Shaping a nanobody against a MerR family regulator

The site on this MerR family transcriptional regulator from Actinomycetes poses a problem of mixed chemistry. Its helices and loops set charged side chains beside tyrosines and leucines, so a binder must cover nonpolar surface while accommodating groups that normally face water. Every structure and binding outcome described here is computed rather than measured.

The target sequence, which may be one domain of the protein: MVDGHMQIGEVAERCGLSLRTIRYYEEVGLVAPSARSQGGFRLYTEADLRRLTVIKRMKPLGLQLEEMRELLELLSREPTELTARERERLRDFQGKADEQCDRLRTRLRTAEEFADTLHDRLSG

The starting nanobody (VHH): QLQLQESGPGLVKPSETLSLTCTVSGGSILIKNYNWGWIRQPPGKGLEWIGEIDYSESTLYNPSLENRVTISVDTSKNQFSLKLSSVTAADTAVYYCARISLERPSWTEVDVRGQGTLVTVSS

Co-folded model of the target and the binder:
Amino acid sequence: MVDGHMQIGEVAERCGLSLRTIRYYEEVGLVAPSARSQGGFRLYTEADLRRLTVIKRMKPLGLQLEEMRELLELLSREPTELTARERERLRDFQGKADEQCDRLRTRLRTAEEFADTLHDRLSG
Amino acid sequence: QLQLQESGPGLVKPSETLSLTCTVSGGSILIKNYNWGWIRQPPGKGLEWIGEIDYSESTLYNPSLENRVTISVDTSKNQFSLKLSSVTAADTAVYYCARISLERPSWTEVDVRGQGTLVTVSS
Repeated sequence: MVDGHMQIGEVAERCGLSLRTIRYYEEVGLVAPSARSQGGFRLYTEADLRRLTVIKRMKPLGLQLEEMRELLELLSREPTELTARERERLRDFQGKADEQCDRLRTRLRTAEEFADTLHDRLSG
Repeated sequence: QLQLQESGPGLVKPSETLSLTCTVSGGSILIKNYNWGWIRQPPGKGLEWIGEIDYSESTLYNPSLENRVTISVDTSKNQFSLKLSSVTAADTAVYYCARISLERPSWTEVDVRGQGTLVTVSS
């Protein structure tokens, strides 16, 4: 870390994304480095790392790039600053997240039932 | 000797889904330092990156194709696949599967590439 900034390698390690993925997000205009070093290396702030972490967390929603950009912008503002329409849009994203959670719970339940079957077979 | 071989239909009708499979031999697709992807070359044009998938099944897609592309893996068969929906004549191209080094800056510069398969979109 130099002058309160991180290079792309440290960012990748800390947020659990590959360098290639981080460069992809820069190229598509989703998250860009805040600065460049005198040697030309990308420099990221803690705020940039938080943005990358949010993007990683939204990936299971299966959003297209424009939806990701929209959600990231909505999440960057205080809840009291959102209009009624923006709050309604945020509820739409909440619905998508809830649907994903339901799918994961169903898969977890199925896996647990099979694990119980194996346990019962070995207990007898 | 790592080898990649494309397979799938060479002719697809407009509006249908193009489906290709890449069989990887001589190495595992579960390695962390590489991505697995698809590029194509339309007749008389340059290479175009379609997308790629990593060991954790996370995908990156060319934004111009994102709404029509699905890349997936079948680790039990050491294969990965491409589905491109709603095809038109503009999707006619030679399609290549590839192993992509995470160190390369260009999207179409690949580490190992298959021989390519021509897919023609025509009625």

Numbering is sequential along each chain and follows no antibody scheme. Mutations are always in the binder, whose variable loops are CDR1, CDR2 and CDR3. Each step is made on the best design so far, called the reference, and compared with it.

What does L102D do in CDR3? Predicted affinity increases greatly, and the variant becomes the reference. Leucine lay against target R20, whereas aspartate touches target S18 and L19 and hydrogen bonds to the backbone of L19 and R20. Its own backbone also bonds to target R23, although binder E52 stops packing on target R20. Target L19 and R20 begin a helix, where backbone NH groups lack helical partners, so the carboxylate probably acts as a cap.

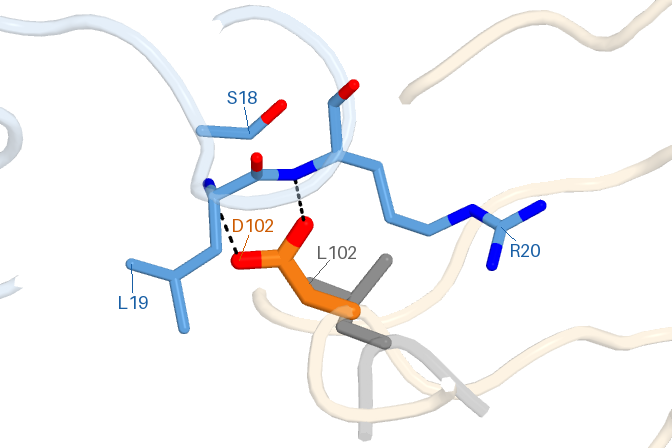
L102D is shown with the old side chain in gray, the new one in orange, and target S18, L19 and R20 in blue. Throughout, dashed lines are the polar contacts of just the one model drawn; only those that persist from model to model count as bonds in the text.

How does N35S in CDR1 fare together with S58W in CDR2? The modelled interface improves, and both mutations are carried forward. Serine 58 offered a hydrogen bond to target K59, while tryptophan spreads across target L17, T21, Y25, I55, K56 and K59. Position 35 only grazes target R20 before and after. Burial of the broad indole ring is the likelier explanation, but this step does not separate the two mutations.

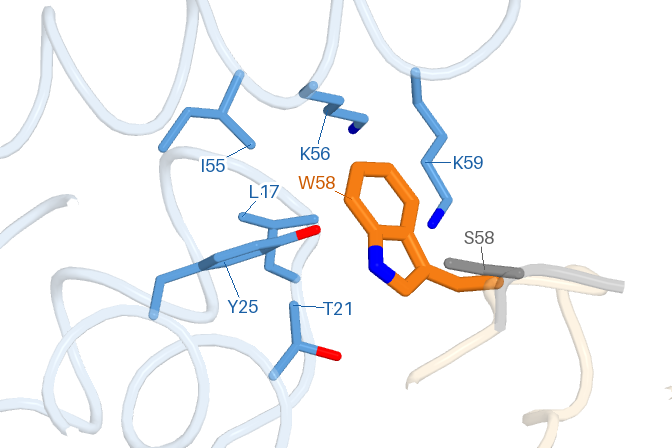
S58W is shown with target L17, T21, Y25, I55, K56 and K59.

What follows from P105S and V110A in CDR3? The pair ranks better and joins the reference. Proline and serine at 105 both just brush target R23, and neither residue at 110 keeps a steady contact with the target. The contacts do not explain the gain.

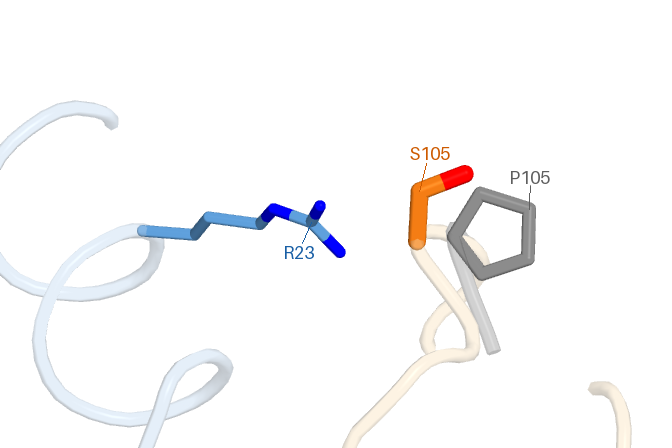
P105S is shown beside target R23.

What happens with S101Y and D102W? The variant ranks far worse and is set aside. In the reference, S101 hardly reaches target R20, while D102 bonds to the start of the target helix. The variant has no reliable pose from which to read new contacts. Loss of the cap and crowding by two aromatic rings are both plausible causes.

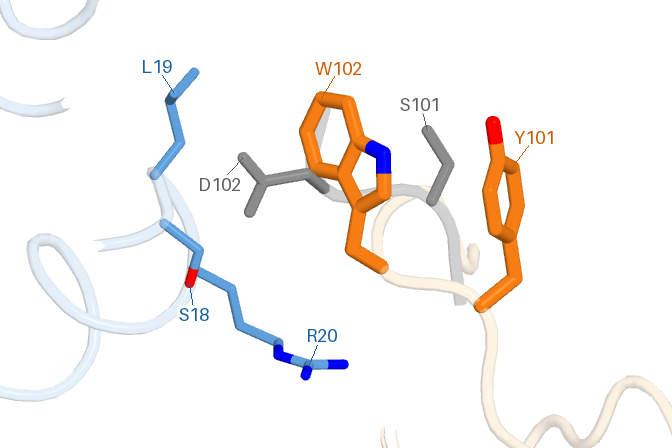
D102W and S101Y are shown with target S18, L19 and R20.

How does the design respond to W58T with W107N? Predicted affinity decreases sharply, so the reference stands. W58 covered the patch around target Y25, and W107 in CDR3 rested on target R20, Y24 and E27, with a hydrogen bond to E27. The variant cannot be placed with confidence. Two small polar residues presumably replace too little of the surface those rings supplied.

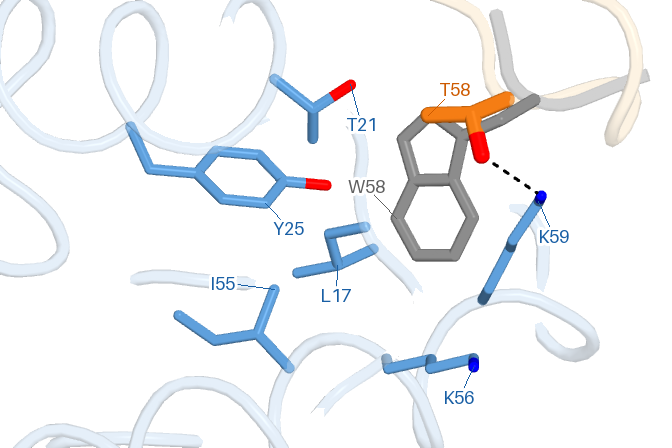
W58T is shown with target L17, T21, Y25, I55, K56 and K59.

And if W58T is paired with W107R? The modelled interaction gets weaker, and neither mutation is kept. T58 exchanges broad packing for a hydrogen bond to target K59, while binder T59 loses its bonds to that lysine. R107 forms a salt bridge with target E27 and bonds to the backbone of target R20, but sits near R20's positive charge. The setback is smaller than in the previous step, which differs only at 107, so arginine suits this background better than asparagine.

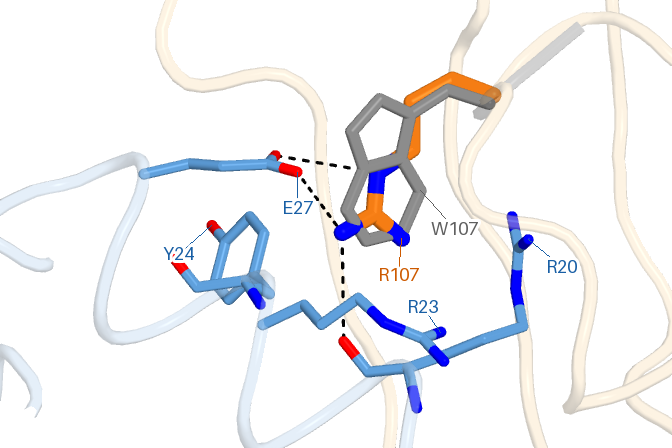
W107R is shown with target R20, R23, Y24 and E27.

What do W58L and L60V do in CDR2? The modelled interface deteriorates severely, and the pair is dropped. L60 had packed on target T21 and Y24, next to the patch under W58. No dependable pose emerges for the variant. Both replacements are hydrophobic but smaller, suggesting that reach and shape matter at one or both positions.

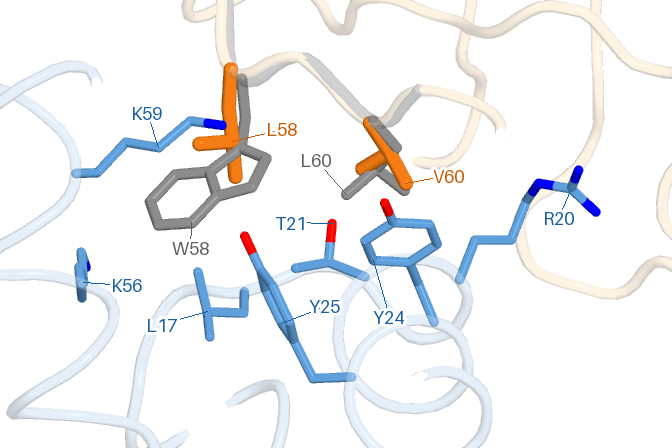
W58L and L60V are laid onto the earlier design's pose, with target L17, R20, T21, Y24, Y25, K56 and K59.

What is the effect of I100E in CDR3? It is predicted to diminish binding, so isoleucine stays. I100 packed on target R20, but glutamate scarcely touches that arginine despite its opposite charge. Binder D102 gains packing on target R20, while binder S106 loses its backbone bond there and W107 loses packing on target Y24 and E27. An acid near a base need not form a salt bridge, and here it seems to unsettle the loop.

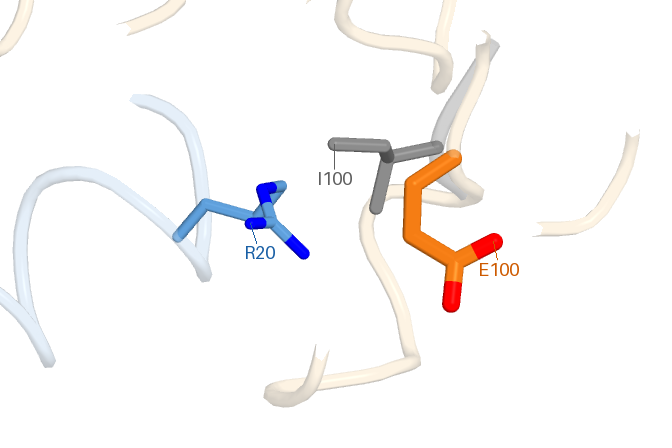
I100E is shown beside target R20.

Where does D102Y with W107R rank? It ranks far worse than the reference and is discarded. The mutations remove the carboxylate at target L19 and R20 and the indole on target Y24, leaving no trustworthy pose. Since W107R appeared earlier in a milder setback, suspicion falls on the lost helix cap, though the partner mutations differ.

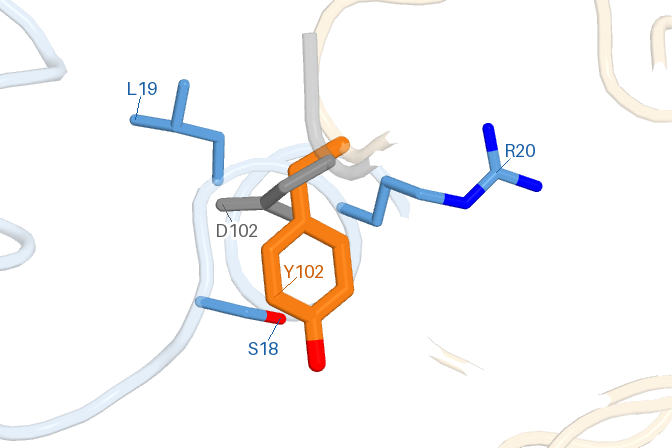
D102Y is laid onto the earlier design's pose, with target S18, L19 and R20.

What comes of L60H and S101R? Predicted affinity decreases greatly, and the reference is retained. Histidine keeps leucine's packing on target T21 and Y24, adds Y25 and hydrogen bonds to T21. Position 101 still only skims target R20. Binder D54 gains bonds to target S18 and T21, and binder Y55 meets S18, but W58 leaves target T21 and Y25 and binder T59 loses its backbone bond to target K59. The new contacts may not repay the disturbed packing, and arginine's added charge could also be costly.

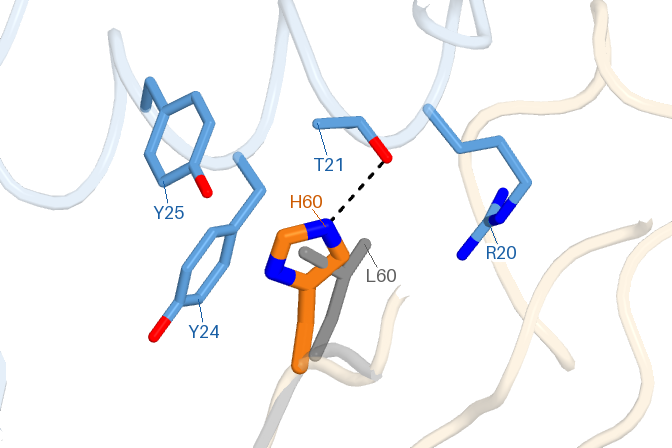
L60H is shown with target R20, T21, Y24 and Y25.

How do L60G and D102F fare? The modelled interaction gets much weaker, and both are left behind. Glycine removes the side chain that lay on target T21 and Y24, while the phenylalanine ring cannot reproduce aspartate's bonds to the target backbone. The pose is uncertain, and either loss could be responsible.

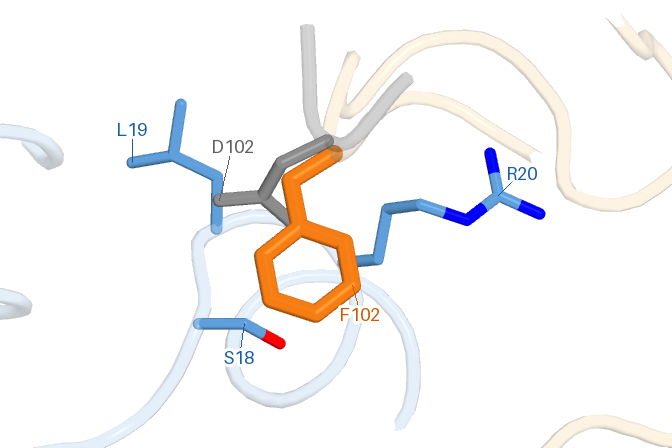
D102F is laid onto the earlier design's pose, with target S18, L19 and R20.

What about E52I in CDR2 with W107Q? The pair is predicted to diminish binding greatly and is not adopted. E52 formed a salt bridge with target R20, which isoleucine cannot do, and glutamine lacks the flat surface that W107 laid over target R20, Y24 and E27. No reliable pose is available, but removing two partners of that arginine at once is a plausible cause.

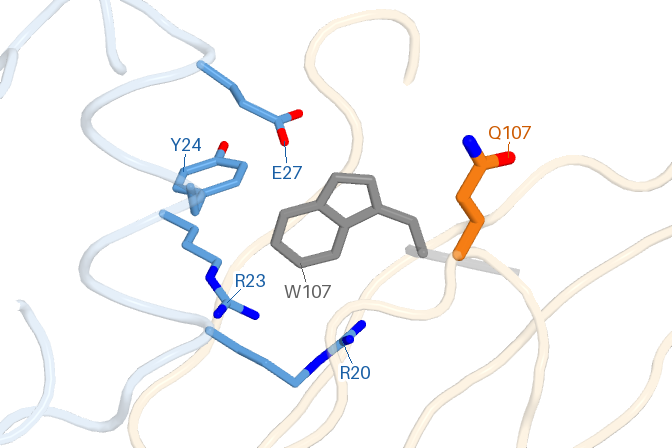
W107Q is laid onto the earlier design's pose, with target R20, R23, Y24 and E27.

What changes with E52D and W107R? The modelled interface deteriorates, so the reference holds. D52 preserves the salt bridge to target R20. R107 keeps packing on target Y24 and pairs with E27, but lacks tryptophan's packing on R20. Binder L60 and D102 now lean on target R20, and D102 loses its packing on target S18 and L19 and its bond to the L19 backbone. Together the mutations may pull the cap out of position.

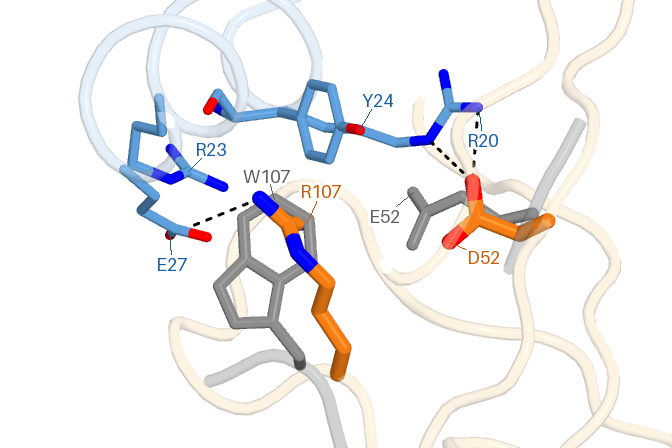
W107R and E52D are shown with target R20, R23, Y24 and E27.

What does Y61L do in CDR2? Predicted affinity decreases steeply, and tyrosine is retained. Either residue bonds through its backbone to target Y24, so the local contact does not explain the result. Elsewhere, binder R104 and S106 lose their backbone bonds to target R20 and W107 loses its packing there, while binder E52 and L60 move against it. The tyrosine may support the binding geometry indirectly.

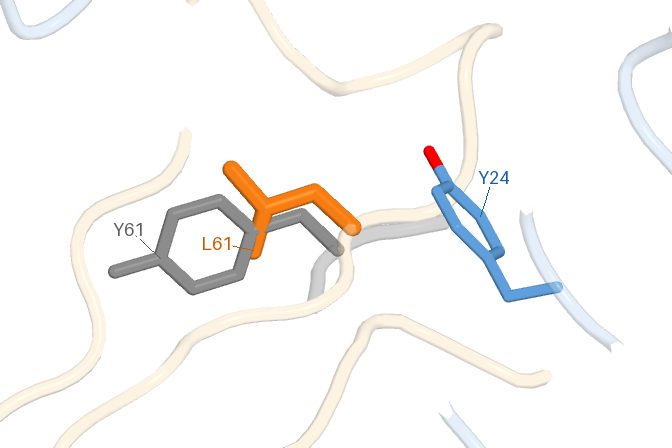
Y61L is shown beside target Y24.

How does S35R combine with R104K? The variant ranks far worse and is set aside. Where serine barely reached target R20, R35 presses against it, bringing like charges together. K104 loses the backbone bond that R104 made to target R20 and only brushes R23. Binder D102 also lets go of target S18 and L19. Repulsion and a displaced cap are reasonable explanations, though neither mutation is tested alone.

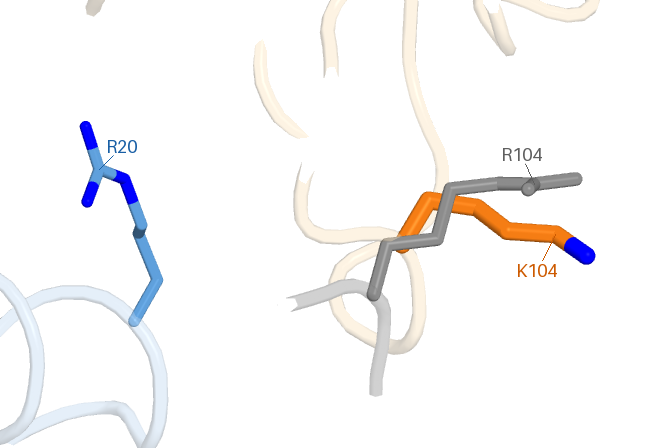
R104K is shown beside target R20.

What results from I100V with W107R? Predicted affinity is essentially unchanged, and the reference stays. Valine packs on target R20 as isoleucine did. R107 keeps contact with target Y24, bonds to the R20 backbone and forms a salt bridge with E27, which may offset the lost ring and the nearby positive charge of R20. This suggests that the earlier setbacks involving W107R owe much to its partner mutations, unless valine is compensating here.

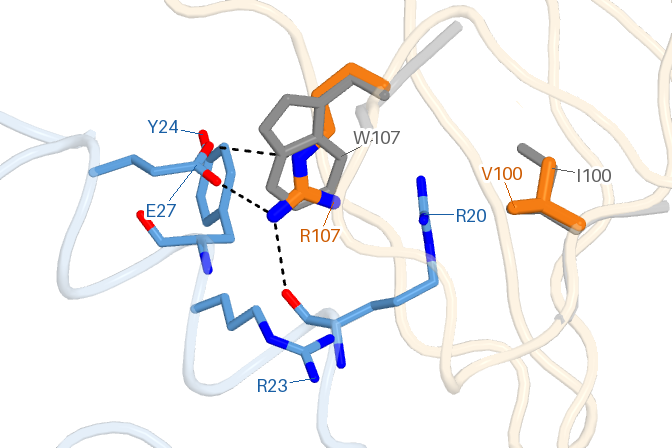
W107R and I100V are shown with target R20, R23, Y24 and E27.

How does the design respond to L60S and D102E? The modelled interaction gets far weaker, and neither mutation is kept. Serine offers little of the nonpolar surface that leucine placed on target T21 and Y24. Glutamate retains the charge at 102, but its extra length may misalign it with the backbone of target L19 and R20. With two mutations and no confident placement, the cause remains open.

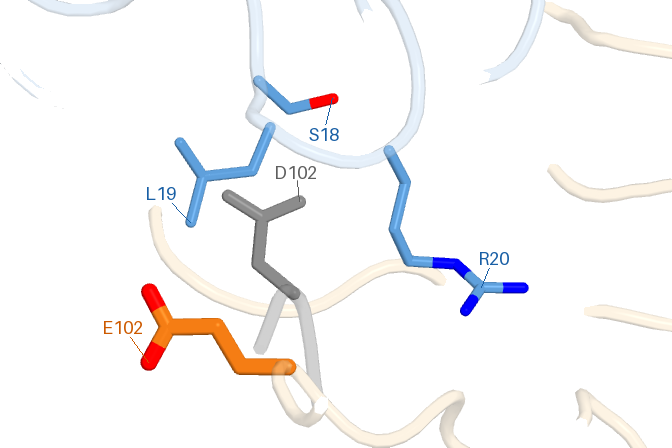
D102E is laid onto the earlier design's pose, with target S18, L19 and R20.

The best design overall carries N35S, S58W, L102D, P105S and V110A. It ranks far better than the start, and its interface is predicted with confidence.

Its sequence: QLQLQESGPGLVKPSETLSLTCTVSGGSILIKNYSWGWIRQPPGKGLEWIGEIDYSEWTLYNPSLENRVTISVDTSKNQFSLKLSSVTAADTAVYYCARISDERSSWTEADVRGQGTLVTVSS

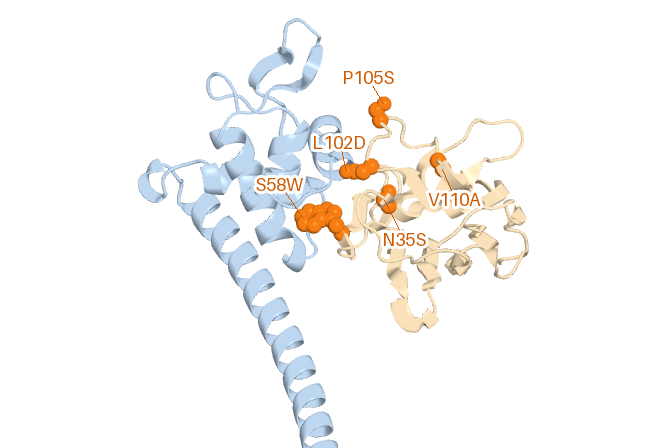
The whole final complex is shown with the target in pale blue, the binder in pale orange and the side chains that differ from the start as orange spheres.

The predictions favor, most clearly, an aspartate at binder position 102 to cap the helix at target L19 and R20. They also favor surrounding target R20 with an acid at binder 52, a branched hydrophobic residue at 100 and backbone hydrogen bonds from 104 and 106. At 107, tryptophan spans target R20, Y24 and E27, and arginine does about as well when paired with V100.

In CDR2, the favored arrangement has tryptophan at 58 over target L17, T21, Y25, K56 and K59, leucine at 60 on target T21 and Y24, and tyrosine at 61, although the evidence for 58 and 60 comes from paired mutations. Binder T59 bonds to target K59, and the framework completes the interface with W49 on target Y24 and with P63 and E66 around target Q64 and L65. The predictions argue against aromatic rings at 102, shrinking the CDR2 hydrophobic residues, glutamate at 100, small amides at 107 and a positive charge at 35 crowding target R20.